The surface this nanobody covered, on a 3'-5' exonuclease domain-containing protein from Alphaproteobacteria, was a patch of helices and adjoining loops, largely nonpolar but with an arginine among its side chains. All structures and binding outcomes here were computed, and none came from an assay.

Target sequence: MRFYKNDLPSELLTDEVLSKPVAIDTETTGLSHVHHRLCLVQLCWGDGVCHLVQIDRKLQPAPNLIKLLRQDSDKLFHFARFDVARLYQTFGVLPLGFIYCTKIASRIARTSTDRHSLGELTRSLLGIDISKAEQSSYWGAEVLTDSQKSYAAADVLYLHQIRDKLNQMMEREGLYDLFKVTCDFIRGRVLLDAAGYQIDIFAHHIPRSFG

Starting nanobody: EVQLLESGGGLVQPGGSLRLSCAASGFTILLEFMSWVRQAPGKGPEWVSGILAVINKIYYADSVQGRFTISRDNSKNTLYLQMNSLRAEDTAVYYCARTSLYPGGSPDLDAYIESRGQGTLVTVSS

This is the structural model for those sequences.
Amino acid sequence: MRFYKNDLPSELLTDEVLSKPVAIDTETTGLSHVHHRLCLVQLCWGDGVCHLVQIDRKLQPAPNLIKLLRQDSDKLFHFARFDVARLYQTFGVLPLGFIYCTKIASRIARTSTDRHSLGELTRSLLGIDISKAEQSSYWGAEVLTDSQKSYAAADVLYLHQIRDKLNQMMEREGLYDLFKVTCDFIRGRVLLDAAGYQIDIFAHHIPRSFG
Amino acid sequence: EVQLLESGGGLVQPGGSLRLSCAASGFTILLEFMSWVRQAPGKGPEWVSGILAVINKIYYADSVQGRFTISRDNSKNTLYLQMNSLRAEDTAVYYCARTSLYPGGSPDLDAYIESRGQGTLVTVSS
Repeated sequence: MRFYKNDLPSELLTDEVLSKPVAIDTETTGLSHVHHRLCLVQLCWGDGVCHLVQIDRKLQPAPNLIKLLRQDSDKLFHFARFDVARLYQTFGVLPLGFIYCTKIASRIARTSTDRHSLGELTRSLLGIDISKAEQSSYWGAEVLTDSQKSYAAADVLYLHQIRDKLNQMMEREGLYDLFKVTCDFIRGRVLLDAAGYQIDIFAHHIPRSFG
Repeated sequence: EVQLLESGGGLVQPGGSLRLSCAASGFTILLEFMSWVRQAPGKGPEWVSGILAVINKIYYADSVQGRFTISRDNSKNTLYLQMNSLRAEDTAVYYCARTSLYPGGSPDLDAYIESRGQGTLVTVSS
């Protein structure tokens, strides 16, 4: 695990690294009803090394992270809507490349369950248990605890393997193209979030939005 | 390939007006945070205005608020800056830029500029 303040080191961004699919997750100060900001960006290229970028309360430049987001390589998230929205809110940049959402993939591939959390996917698909202990902890602290860092790293460590399993399931049933078209809307959903449309804009009856 | 081409600069008297244009190619300005940045002779760059066109959010530096208007024509992928009530201190090379979201007043503006054009010179002289 490697820890950085405000941006990735430029030495990390070789042509090889920039061409590979990258797993991304984020942590914020709060949830839907209070001001919340981006506190942490977690990255992994599926090689067992997690990179943690702590974002200062006073936003600093992040040209290397932005360069990575602008690459055509796949970006892997669990619940991409949330993380892509936070990156856009903070940096004004929508990630390029294919936005792969493991939660959407699970909902398409695994219709016999309503359990699509990252912890459930990691356990069900890989036989690995990951902790939820720090999920609701305060991520805005100037110094993160070792427990917080370990939790944050675990959220990106397995996404490549989870993707591979979910892709096999979807390809067996001929569902990958449906999944791909569904994921293409993530950017549109995030832009709706940014413009203040938190509701399901396609619903006939529009329920209270999850904020 | 990202390209930005500014035009419309020139010599103008104090109190006059100019309209700058920026033709963008290689990306869609609708989805990006687009900015005007200026650099006076012998000085560092200064952020002037920015727009998130798709959600219609517009921002101005205090120094130009009420005098300058940023706009766009999405069908032409073109950004504009209407500059009115020009002053001598507005003399600068004006750049169109794709930037990350800039928190105003930061001395590190260059680090927020992802790409920019060659600029267009605006001279305000009596």

Numbering runs sequentially along each chain, without an antibody scheme. Every substitution was in the binder, and each candidate was compared with the parent, meaning the best design up to that point.

## Candidate 1: E114→F

E114, in CDR3, lay against target R70 and formed a salt bridge with it. Here E114→F raised predicted binding, and the candidate became the parent.

The ring kept contact with target R70 and also reached I66 and V93, so covering nonpolar surface probably outweighed the lost charge pair. Elsewhere, binder L31 gained target Y88 and L191, and binder V54 traded target L191 for Y88. Binder E32 lost its own salt bridge to target R70, and binder I55 left target A195.

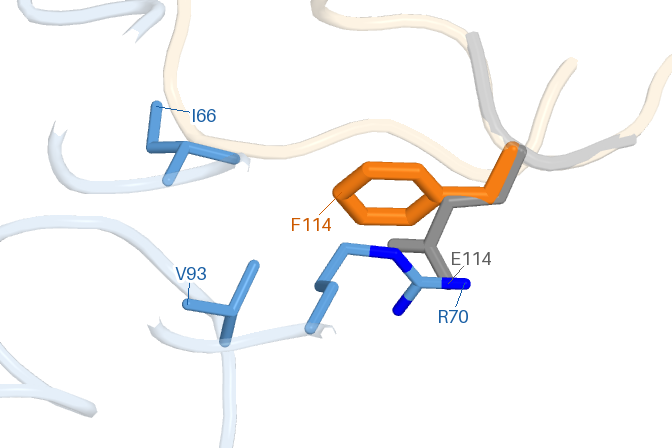
E114→F beside target I66, R70 and V93, with the old binder overlaid on the new pose, the old side chain gray, the new one orange and target residues blue. Dashes in these pictures mark polar contacts in a single prediction; the text follows the consensus of the predictions, so the two can differ.

## Candidate 2: P103→L

P103, in CDR3, rested on target loop residues Q60 and P61. In the P103→L variant, modelled recognition of the target was poorer, so proline stayed.

Leucine touched target L59 instead. The swap may have cost both a snug fit and the backbone restraint that proline provides.

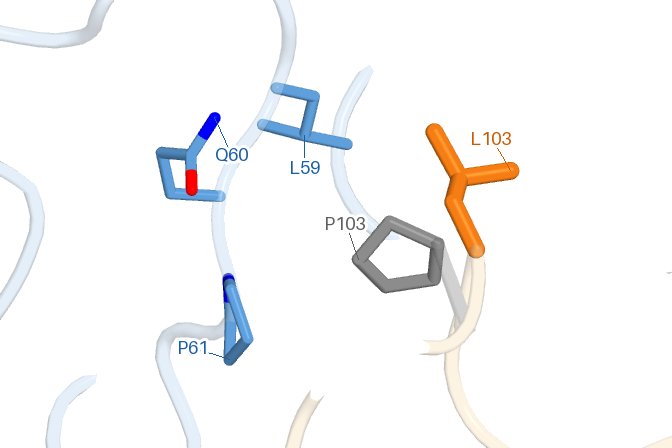
P103→L with target L59, Q60 and P61.

## Candidate 3: S100→V

S100, also in CDR3, sat against I66 on a target helix. The S100→V variant showed far poorer predicted binding and was dropped.

No reliable pose emerged, so the new contacts were unknown. Valine branches close to the backbone and may have crowded the site.

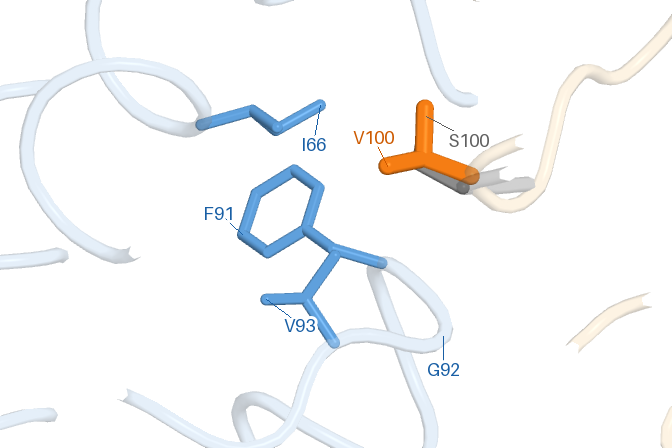
S100→V with target I66, F91, G92 and V93.

## Candidate 4: S100→N

Asparagine put a larger, still polar group in place of the serine touching target I66. Introducing S100→N brought a steep decline in computed binding, and the parent stood.

The complex could not be modelled with confidence. Since polar and nonpolar replacements had both fared badly, size looked like the shared problem.

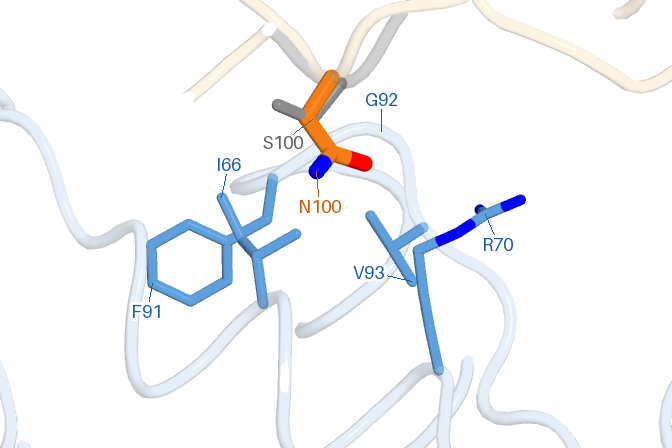
S100→N among target I66, R70, F91 and V93.

## Candidate 5: P103→G

Glycine removed the ring that lay on target Q60 and P61. The model suggested that P103→G left affinity lower than before, and it was not kept.

There was no dependable structure to inspect. Glycine allows much more backbone motion, so this result, like the leucine one, hinted that proline helped hold CDR3 in shape.

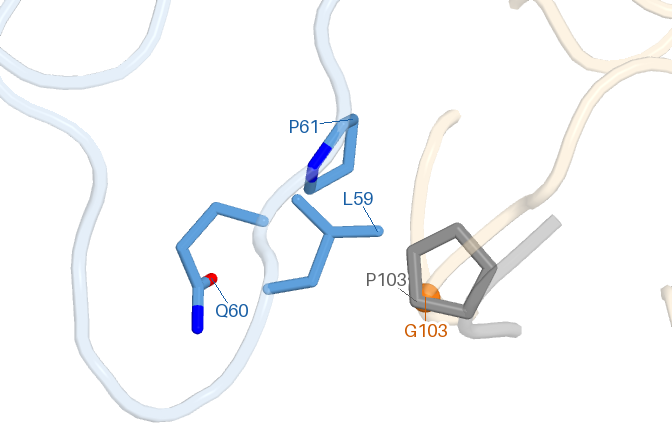
P103→G beside target L59, Q60 and P61.

## Candidate 6: S100→R

A long, positively charged side chain replaced the serine next to target I66. S100→R seemed to diminish predicted affinity greatly, leaving the parent in place.

The binding geometry was uncertain. Arginine would probably struggle to find both room and a partner for its charge on this nonpolar patch.

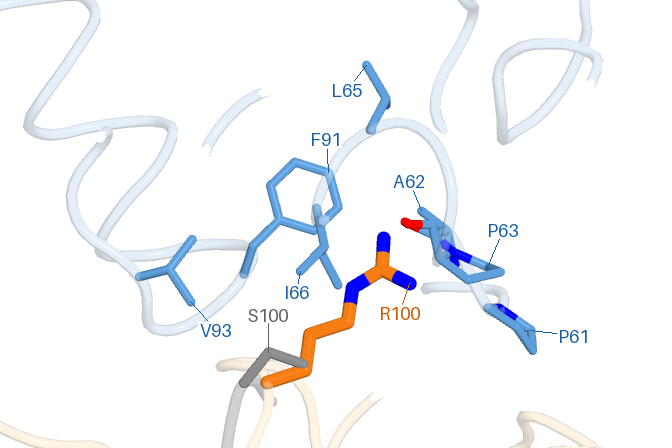
S100→R, overlaid on the earlier design's pose, near target P61, P63, I66 and F91.

## Candidate 7: S100→F

Phenylalanine put an aromatic ring where serine had met target I66. Here S100→F lowered expected binding sharply and was discarded.

Again no trustworthy pose was available. A hydrophobic group can suit a neighbouring isoleucine, but this one was likely too bulky.

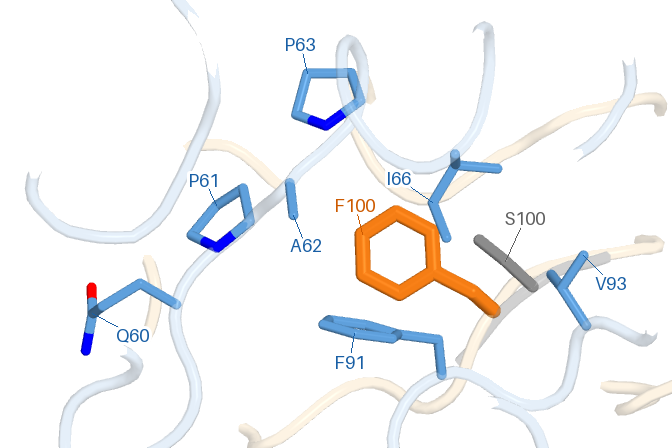
S100→F near target P61, I66, F91 and V93.

## Candidate 8: F33→W

F33, in CDR1, only grazed target G92. In the F33→W variant, predicted recognition was poorer, and the parent was retained.

Tryptophan made the same marginal contact, so the contacts did not explain the decline. The larger ring may have been awkward to fit among the binder's own loops.

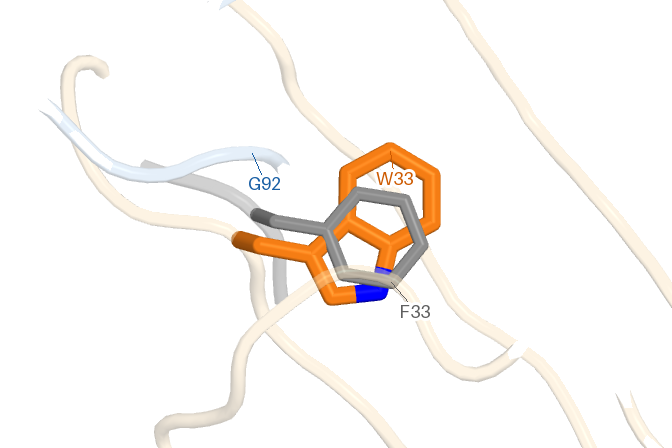
F33→W beside target G92.

## Candidate 9: L31→I

L31, in CDR1, made a backbone hydrogen bond to target Y88 and leaned on target L191. The L31→I variant showed better computed binding and was carried forward.

Both interactions persisted, leaving no obvious cause for the gain. Isoleucine branches nearer the backbone, which might have steadied the loop or refined its fit.

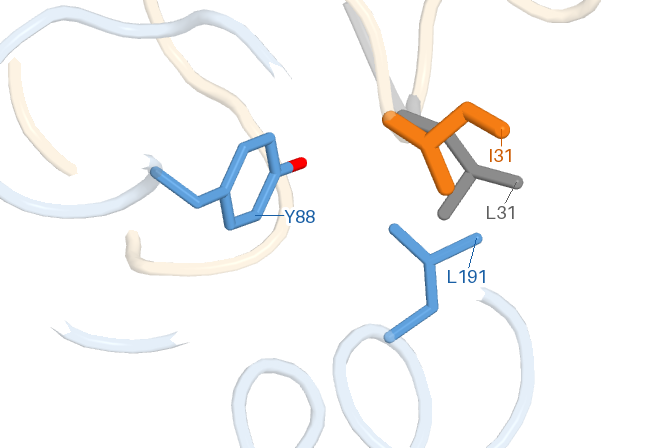
L31→I with target Y88 and L191.

## Candidate 10: S100→A

Alanine removed the hydroxyl from the serine lying against target I66. Introducing S100→A gave an improvement in predicted binding, making this the new parent.

A100 still touched target I66, while binder D108 gained target P63 and binder L101 lost target L59. A methyl group plausibly suited a tight, nonpolar site because it avoided the cost of stripping water from a hydroxyl.

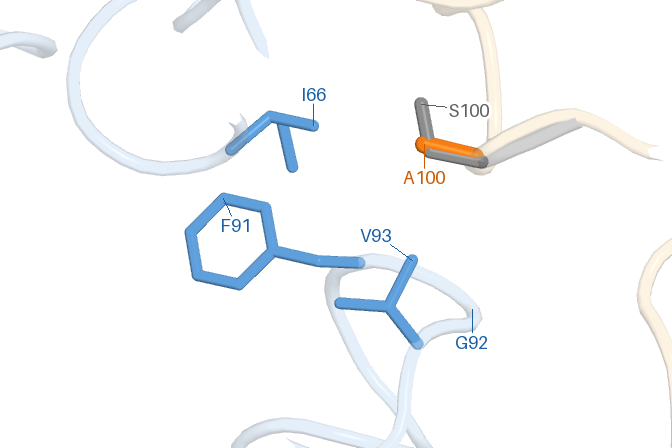
S100→A with target I66, F91, G92 and V93.

## Candidate 11: F33→A

In the current parent, F33 rested against target G92. The model suggested that F33→A left affinity higher than before, and the substitution was kept.

Alanine scarcely reached target G92, but binder L101 now settled against that glycine. Removing the ring may have let CDR3 seat better, which would also fit the poorer result with tryptophan.

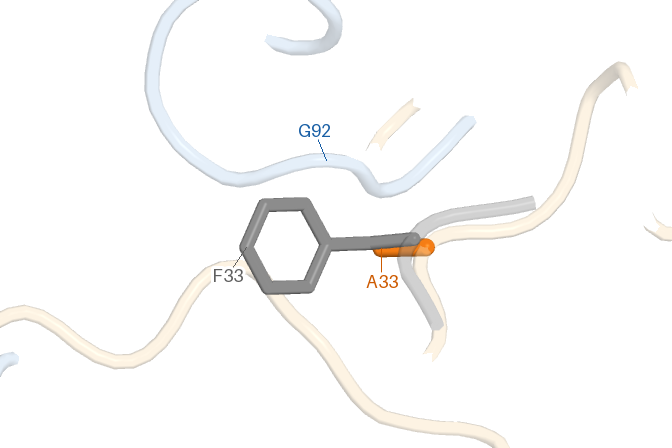
F33→A beside target G92.

## Candidate 12: F114→N

F114 covered target I66, R70 and V93. F114→N seemed to diminish modelled affinity severely, so phenylalanine remained.

Asparagine hydrogen-bonded to target R70, as did the backbones of binder A111 and Y112, and binder R98 no longer sat near that like charge. These changes sound favorable, but they apparently could not repay the lost packing on target I66 and V93. Surface hydrogen bonds often yield little because they compete with water.

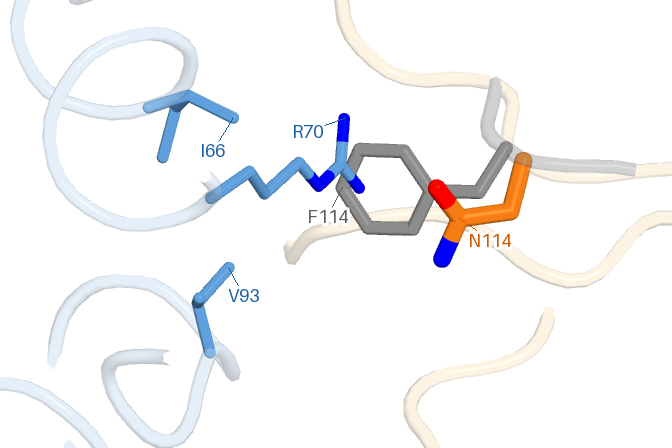
F114→N with target I66, R70 and V93.

## Candidate 13: A100→V

Valine added two methyl groups to the alanine touching target I66. Here A100→V lowered predicted binding and was set aside.

Valine reached target V93 as well as I66. Binder A33 gained target G92, binder Y102 gained target L59, and binder R98 was no longer close to target R70. However, binder L101 lost its packing against target F91 and G92, suggesting that the extra bulk had unseated a more useful neighbour.

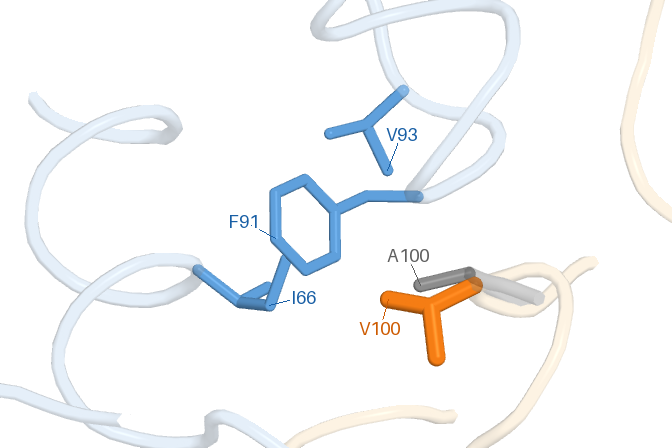
A100→V with target I66, F91 and V93.

## Candidate 14: A100→I

Isoleucine placed a longer branched chain where alanine met target I66. In the A100→I variant, computed recognition was far poorer, and the parent was unchanged.

Like valine, it touched target I66 and V93, with the same gains at binder A33 and Y102 and the same losses at binder L101. Binder P103 also came away from target L59, so the disturbance probably spread further along CDR3.

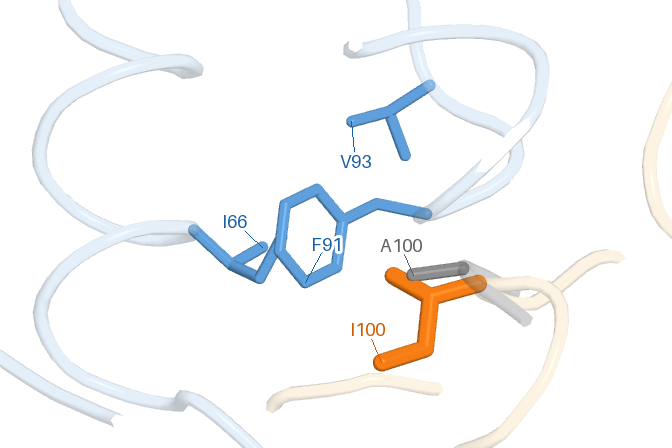
A100→I with target I66, F91 and V93.

## Candidate 15: F114→R

Arginine replaced the ring spanning target I66, R70 and V93. The F114→R variant showed poorer predicted binding and was not adopted.

Of those target residues it kept only R70. As with asparagine, the backbones of binder A111 and Y112 bonded to target R70, and binder R98 was no longer near it. The missing nonpolar contacts again seemed the likeliest cost.

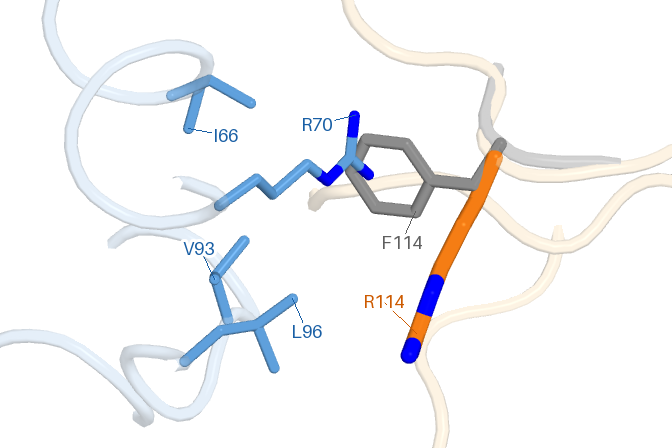
F114→R near target I66, R70, V93 and L96.

## Candidate 16: A100→L

Leucine, which branches further from the backbone than valine, replaced the alanine on target I66. Introducing A100→L produced a large decline in expected binding, so alanine stayed.

Leucine still touched target I66, and binder A33, R98 and Y102 changed as they had with A100→V. Binder L101 lost target G92, and binder P103 lost target L59. Moving the branch was no remedy, which pointed to volume as the limit.

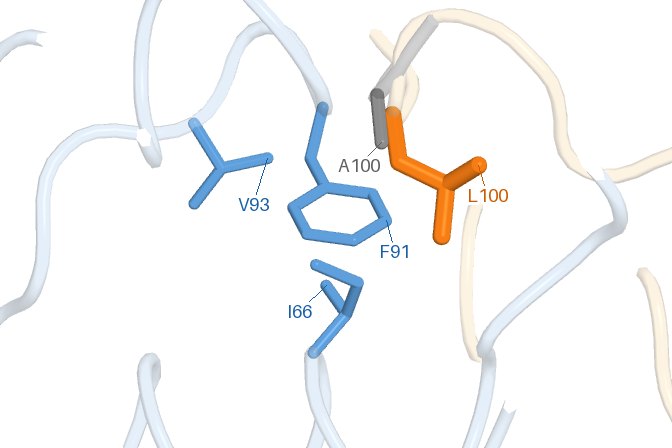
A100→L with target I66, F91 and V93.

## The overall picture

The best design was candidate 11, carrying L31→I + F33→A + S100→A + E114→F. It was predicted to bind far better than the start, with a confidently modelled interface.

Final nanobody: EVQLLESGGGLVQPGGSLRLSCAASGFTILIEAMSWVRQAPGKGPEWVSGILAVINKIYYADSVQGRFTISRDNSKNTLYLQMNSLRAEDTAVYYCARTALYPGGSPDLDAYIFSRGQGTLVTVSS

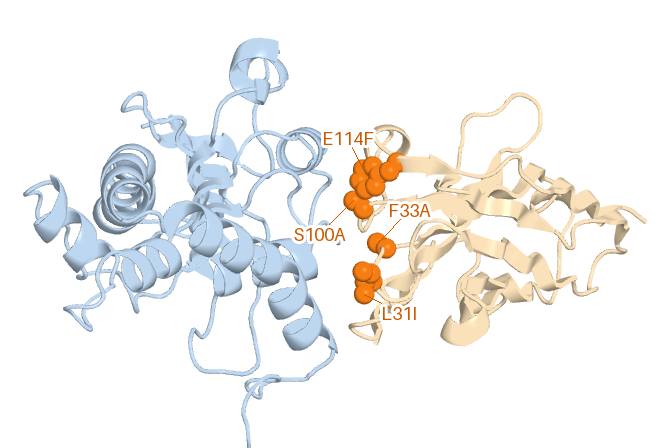
The whole final complex, with the target pale blue, the binder pale orange and side chains that differ from the start as orange spheres.

The predictions favored an interface carried mainly by CDR3, with phenylalanine at 114 across target I66, R70 and V93, a small nonpolar alanine at 100 against target I66, and proline at 103 on target L59, Q60 and P61. Binder L101 made a backbone-to-backbone hydrogen bond with target F91, and binder Y112 lay over target P61, A62, P63 and I66, though neither position was varied.

In CDR1, the predictions preferred isoleucine at 31, beside target Y88 and L191, and alanine at 33. The unvaried CDR2 residues L52, V54 and I55 together added nonpolar cover over target Y88, A194 and A195. The modelled results argued against anything larger than alanine at binder position 100, aromatic bulk at 33, giving up proline at 103, and trading the ring at 114 for a polar or charged side chain, even one offering a hydrogen bond or salt bridge.